# Exploring a minibinder interface on a MarR family regulator

Our target is a bacterial MarR family transcriptional regulator: MEKDQKLDAVLFFIIEKVHKAARRHSQEEFYKAGYDITLDQWLVLKKIYDADKINQNELAEALFKDKASITRILNLLLTKKLVKKTEDTDKRAFNLSLTPTGKQFYADLLIIVNKLRKQYTESISGAEQAELKKLLSKILDNIK

We start from this 63-residue minibinder: SEILDRLQRLAEELEREAERVHEASGDSDDPAIARYIVALYNAKGKALYARRKVKEAQDRLQQ

A model of the two together, with the target as the first chain:
Amino acid sequence: MEKDQKLDAVLFFIIEKVHKAARRHSQEEFYKAGYDITLDQWLVLKKIYDADKINQNELAEALFKDKASITRILNLLLTKKLVKKTEDTDKRAFNLSLTPTGKQFYADLLIIVNKLRKQYTESISGAEQAELKKLLSKILDNIK
Amino acid sequence: SEILDRLQRLAEELEREAERVHEASGDSDDPAIARYIVALYNAKGKALYARRKVKEAQDRLQQ
Repeated sequence: MEKDQKLDAVLFFIIEKVHKAARRHSQEEFYKAGYDITLDQWLVLKKIYDADKINQNELAEALFKDKASITRILNLLLTKKLVKKTEDTDKRAFNLSLTPTGKQFYADLLIIVNKLRKQYTESISGAEQAELKKLLSKILDNIK
Repeated sequence: SEILDRLQRLAEELEREAERVHEASGDSDDPAIARYIVALYNAKGKALYARRKVKEAQDRLQQ
């Protein structure tokens, strides 16, 4: 009978632990700094900022989330007036962009995010980070 | 407790002020208005965080 690795040595469990730990820690750091916003809401703000204009379907695909999840996040951000709809020439399509308040909120929160990214990768060189990203991208390609 | 309620009410007041400034400013691109609104949201978040910490401490006194 072939033995399997102990759970703590399983590659995908290590990836899951890193993901969950980073999410838990960053979420608490957001709250501690006075930002009542989830990590998922941050990712939506960032993607809208990076794209300048983007619709809901594109956003769902980019963030690897179902449309219903994206809709709930967007409704909250729209209610806070951090995001606005821009009607396209097609009345059935809406693009999303950050409001001036949303851009300022994004900029302030990015300061915290950058500090955490540096903390989480302490003692990991830029070359090591680039290789890790490349390996993770290969894994993702094998699954698709 | 009253202090927890006061922190909650302060957070709600800060949000209402942010909403009021949003409505009053319309489509303004003025960075000062945006910074004020974000400061109000941040103050709300800090009040809520303080409320959570005080509540946790009060709960430990009950144990």

The binder's second helix lies across the target, from E28 and Y31, past the loop at G34, to P100, T101, Q104 and F105. Its first helix reaches target K80 and K81. Every structure and binding effect here is computed, not measured.

We compare each mutant with the reference, meaning the best design so far. Substitutions are always in the binder.

## 1. Position 45

We begin with G to I at position 45, and predicted binding stays about the same. Glycine only grazes target Y31 and G34, whereas isoleucine rests against both and reaches D36. But binder Y41 and Y49 lose their hydrogen bonds, and K46 leaves target A33, which may cancel the gain. We keep the starting design.

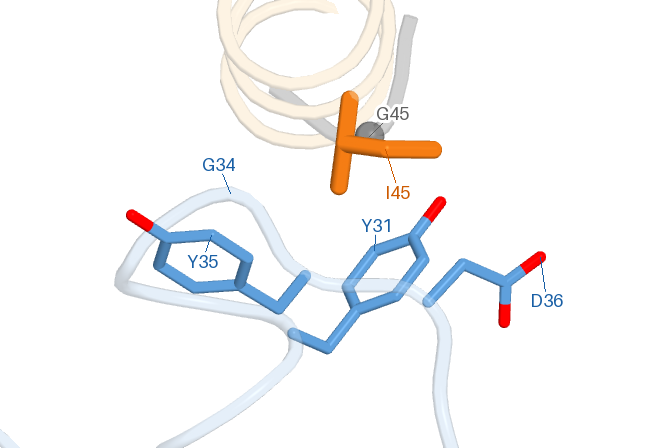
G to I at position 45 near target Y31, G34 and D36, with the old side chain gray, the new one orange and target residues blue. Here and below, any dashes link polar atoms that lie close in one sampled model; some don't hold up in repeat predictions, and the text doesn't count them.

## 2. Positions 23, 38 and 52

Take E to I at position 23, V to Y at 38 and R to A at 52. This mutant comes out far behind in the prediction, with no reliable placement on the target. Tyrosine may crowd target Q104 and F105, where valine fits, and alanine cannot replace the arginine's salt bridge to target E28. We cannot separate these effects.

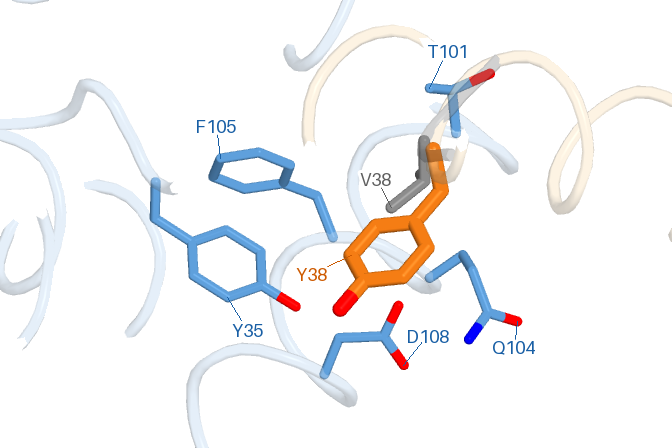
V to Y at position 38, overlaid on the earlier pose, near target Q104 and F105.

## 3. Positions 23, 37 and 44

With E to V at position 23, I to L at 37 and K to R at 44, the modelled interaction is essentially unchanged. Position 23 loses its faint touch on target K81, leucine meets T101 as isoleucine did, and arginine forms a salt bridge with D36. Binder Y41 gains target L82, while H22 leaves T101. The reference stands.

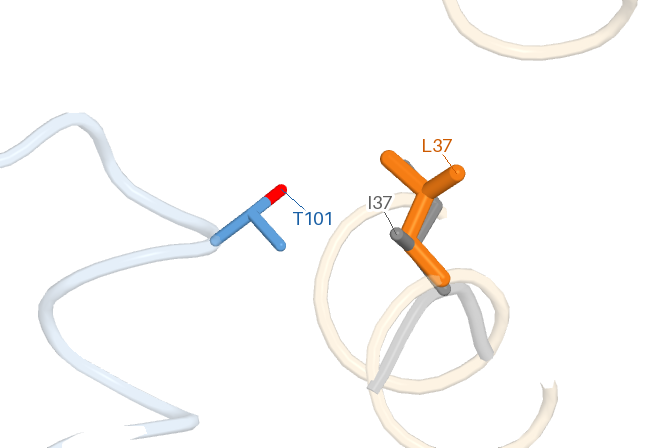
I to L at position 37 beside target T101.

## 4. Positions 41 and 44

Now pair Y to M at position 41 with K to R at 44, and we expect a stronger binder. Tyrosine's hydrogen bond to the target K80 backbone gives way to flexible methionine nestling against hydrophobic L82 and F105. Arginine again bridges to D36. That bridge brought no net gain in mutant 3, hinting that methionine matters, though neither substitution is tested alone. This becomes the reference.

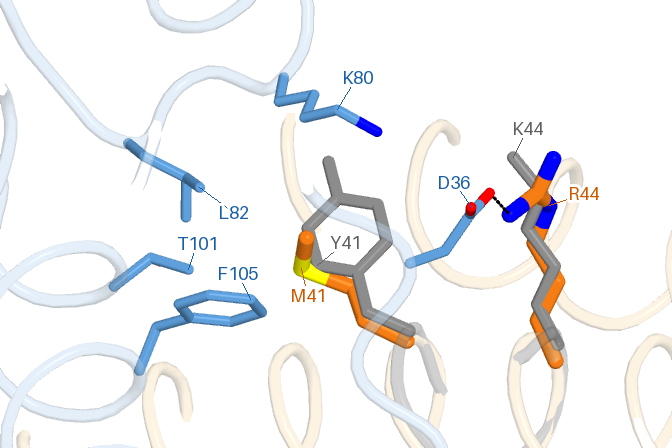
Y to M at position 41 and K to R at 44, with target D36, K80, L82 and F105.

## 5. Position 3

I to L at position 3 leaves the prediction about level. Neither side chain, near the start of the first helix, makes lasting contact with the target, so we keep isoleucine.

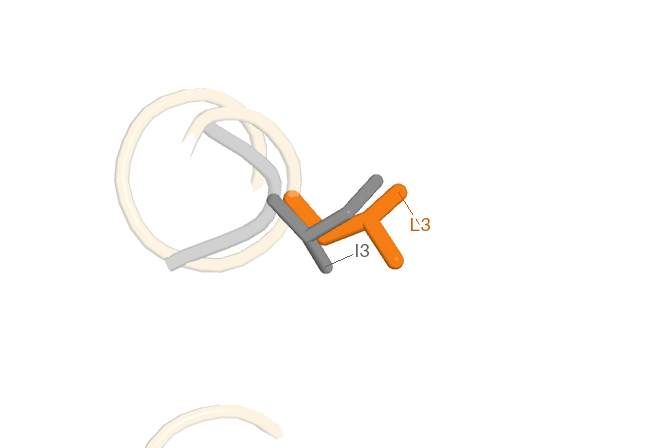
I to L at position 3, with no target residue close enough to draw.

## 6. Positions 38, 42 and 44

Combining V to R at position 38, N to A at 42 and R to K at 44 is predicted to impair binding severely, leaving no dependable pose. A long, charged side chain replaces the valine against target T101, Q104 and F105. Alanine cannot make asparagine's hydrogen bond to the A33 backbone, and the arginine bridging to D36 is gone. Any of these could contribute.

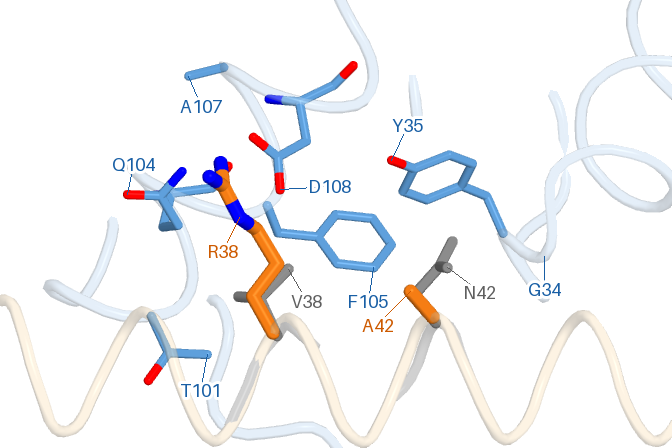
V to R at position 38 and N to A at 42, overlaid on the earlier pose, near target G34, Q104 and F105.

## 7. Positions 38 and 52

For V to S at position 38 with R to N at 52, the modelled interaction gets much weaker and the pose becomes uncertain. Small, polar serine probably covers target F105 poorly, and neutral asparagine cannot form the salt bridge to E28.

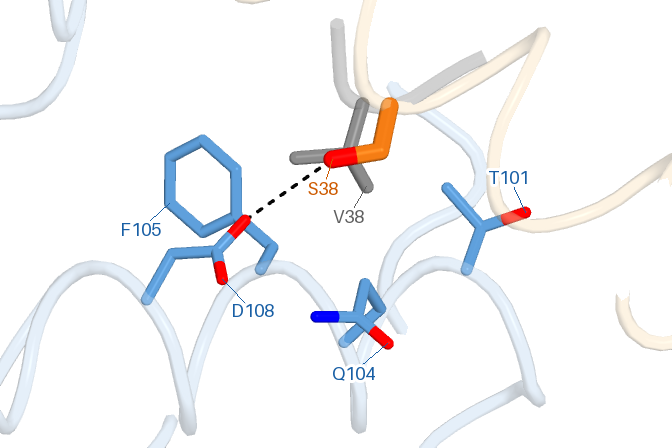
V to S at position 38 near target T101, Q104 and F105.

## 8. Positions 42, 49 and 52

Next come N to T at position 42, Y to Q at 49 and R to M at 52. We expect a far weaker binder, and no trustworthy pose emerges. In the reference, Y49 lies against target Y31 and K32 and hydrogen bonds to E28. Losing its ring, the charge at 52 or the asparagine bonded to target A33 could each matter.

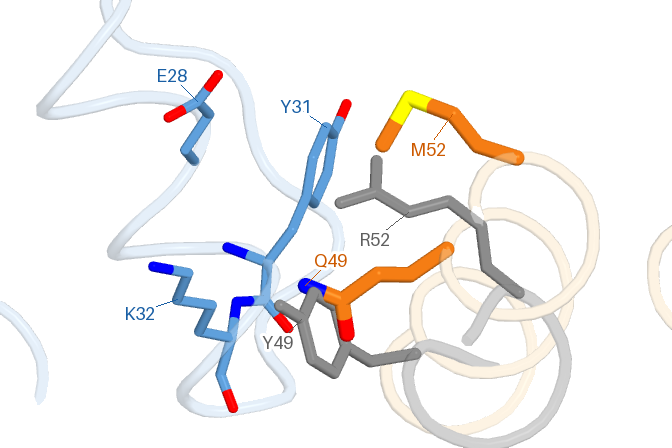
Y to Q at position 49 and R to M at 52, near target E28, Y31 and K32.

## 9. Position 49

Y to K at position 49, alone, falls far behind in the prediction, without a convincing pose. You might think lysine would suit acidic target E28. Evidently that is not enough, perhaps because tyrosine also offers a broad, flat surface to Y31 and K32.

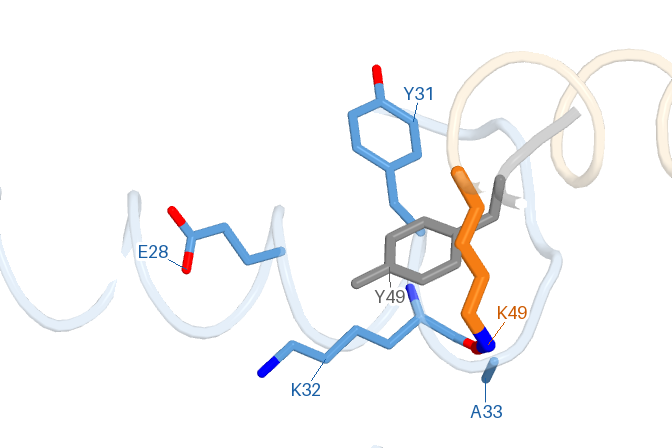
Y to K at position 49 near target E28, Y31 and K32.

## 10. Positions 22, 45 and 49

H to V at position 22, G to I at 45 and Y to R at 49 together weaken predicted binding sharply, and the placement is unreliable. The histidine resting on target K81 is gone, as is the tyrosine. Isoleucine at 45 was tolerated in mutant 1, so mutant 9 makes position 49 our main suspect.

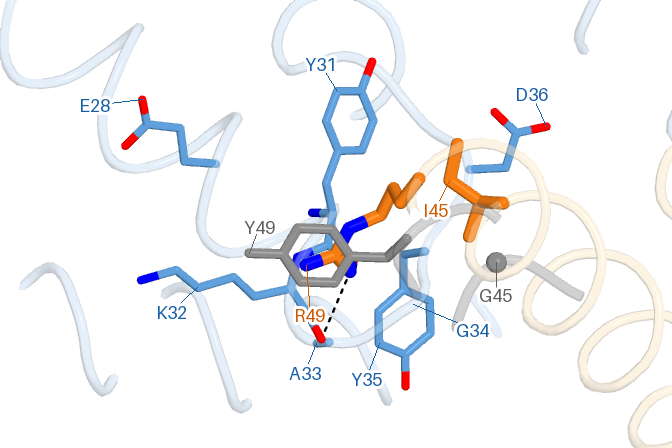
Y to R at position 49 and G to I at 45, near target E28, Y31, K32 and G34.

## 11. Position 52

Make only R to Y at position 52, and the modelled interaction gets far weaker, with no settled pose. Tyrosine can hydrogen bond but has no positive charge, suggesting that the salt bridge to target E28 is an important anchor.

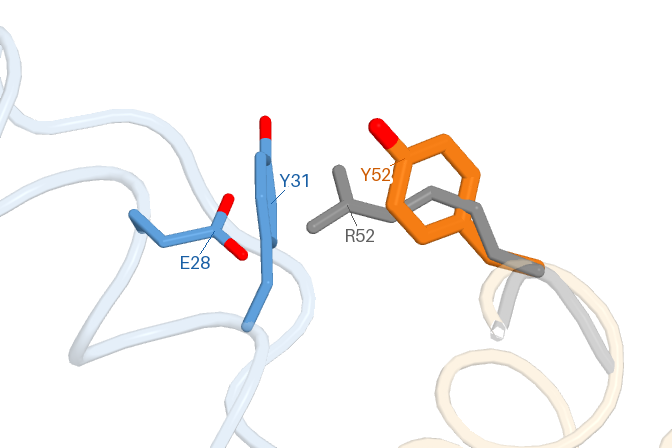
R to Y at position 52, overlaid on the earlier pose, near target E28 and Y31.

## 12. Position 35

R to I at position 35 is expected to give a much weaker binder, again without a credible pose. Arginine simply lies against target Q104, which hardly explains so large an effect. A long, polar side chain may suit this spot better than a branched, greasy one.

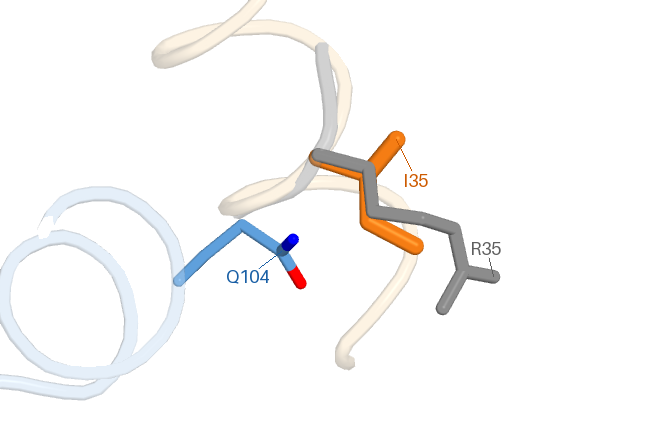
R to I at position 35, overlaid on the earlier pose, beside target Q104.

## 13. Position 42

N to R at position 42 is predicted to improve binding. Arginine preserves the hydrogen bond to the target A33 backbone, and also reaches Y35, hydrogen bonding to it and lying against it. That extra reach plausibly explains the gain, and we have a new reference.

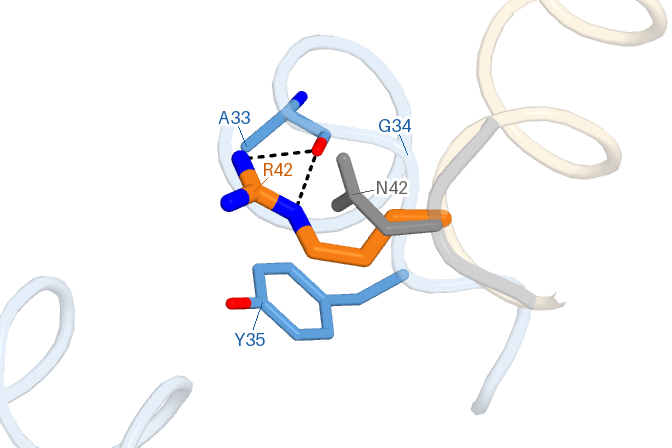
N to R at position 42 with target A33, G34 and Y35.

## 14. Positions 12 and 35

E to R at position 12 with R to K at 35 makes little difference to the prediction. Position 12 has no steady target contact either way, and lysine rests on Q104 as arginine did. Neither is adopted here.

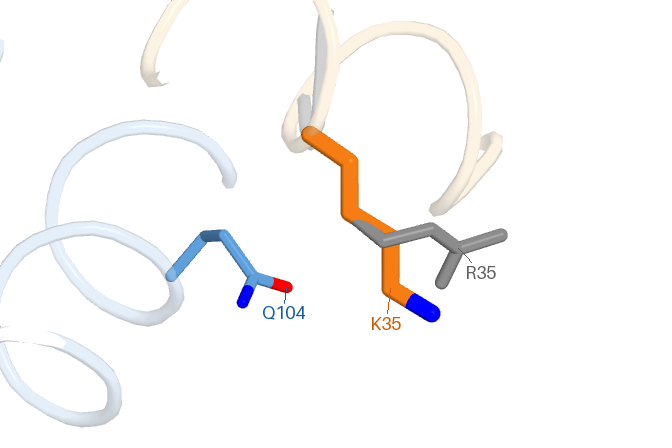
R to K at position 35 beside target Q104.

## 15. Positions 19, 22 and 35

With E to D at position 19, H to F at 22 and R to K at 35, the mutant comes out ahead in the prediction. Aspartate forms a salt bridge with target K81 that glutamate did not hold. Phenylalanine takes over histidine's place against K81, and lysine stays on Q104. Given mutant 14, the gain probably arises around K81, but we cannot divide the credit. All three substitutions join the reference.

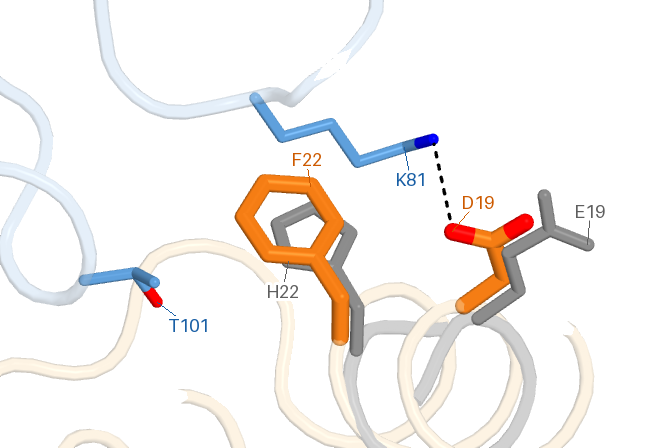
H to F at position 22 and E to D at 19, near target K81 and T101.

## 16. Positions 22 and 51

F to E at position 22 plus R to Y at 51 weakens the modelled interaction. Glutamate still touches target K81 and adds a hydrogen bond to T101, but binder D19 loses its salt bridge. Perhaps the ring helped hold K81 in place. Position 51 has no lasting target contact in either form.

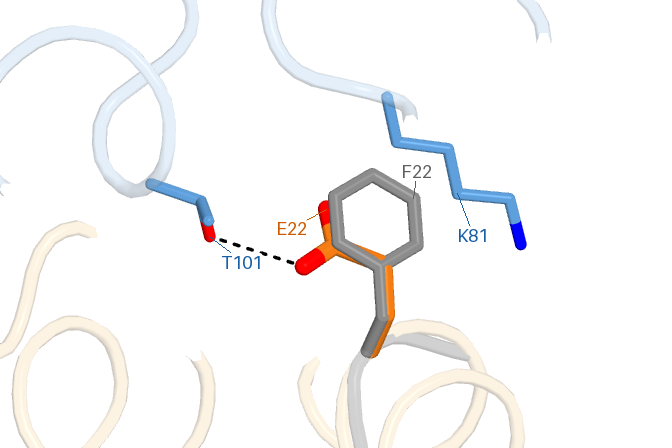
F to E at position 22 near target K81 and T101.

## 17. Positions 38, 49 and 52

V to I at position 38, Y to E at 49 and R to K at 52 are predicted to impair binding greatly. Isoleucine keeps valine's contacts with target Q104 and F105. However, glutamate puts a negative charge beside target E28, and lysine fails to hold the salt bridge there. Binder R42 also loses its hydrogen bond to Y35, and new contacts from binder K46 to K32 and G34 apparently cannot compensate.

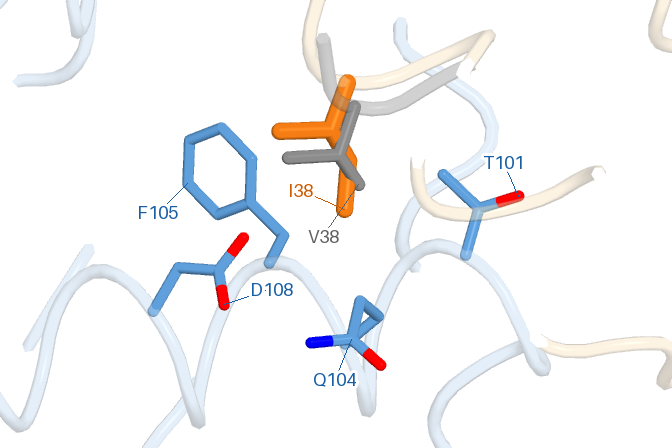
V to I at position 38 near target T101, Q104 and F105.

## What the predictions favor

The best design is mutant 15: SEILDRLQRLAEELEREADRVFEASGDSDDPAIAKYIVALMRARGKALYARRKVKEAQDRLQQ

It carries D19, F22, K35, M41, R42 and R44, and comes out far ahead of the start, with a confidently predicted interface. Its unchanged D27 also forms a salt bridge with target K84.

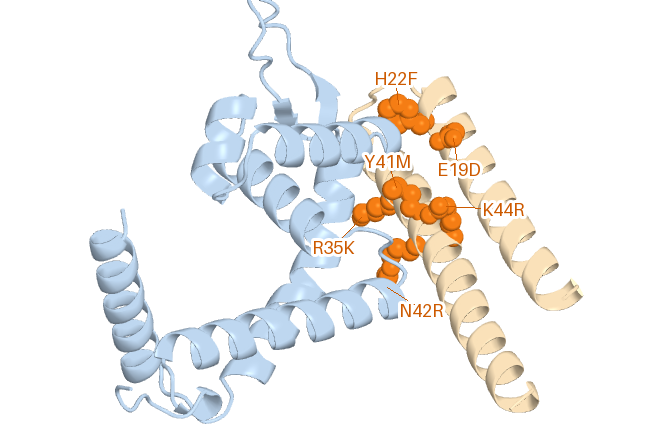
The final complex, with the target pale blue, the binder pale orange and side chains that differ from the start as orange spheres.

So what does this target want? At target E28, Y31 and K32, the predictions favor tyrosine at binder position 49 and arginine at 52. Around target F105 and L82, they favor a compact hydrophobe at 38 and methionine at 41, with I or L at 37 against T101.

The target's loop suits arginines at 42 and 44, reaching Y35 and D36. Target K81 suits aspartate at 19 alongside an aromatic ring at 22, and Q104 suits lysine or arginine at 35.

Avoid replacing Y49 or R52, putting isoleucine at 35, or placing an acid near target E28. Be wary of glutamate at 22 and of bulky or polar residues at 38, though these appear only alongside other substitutions.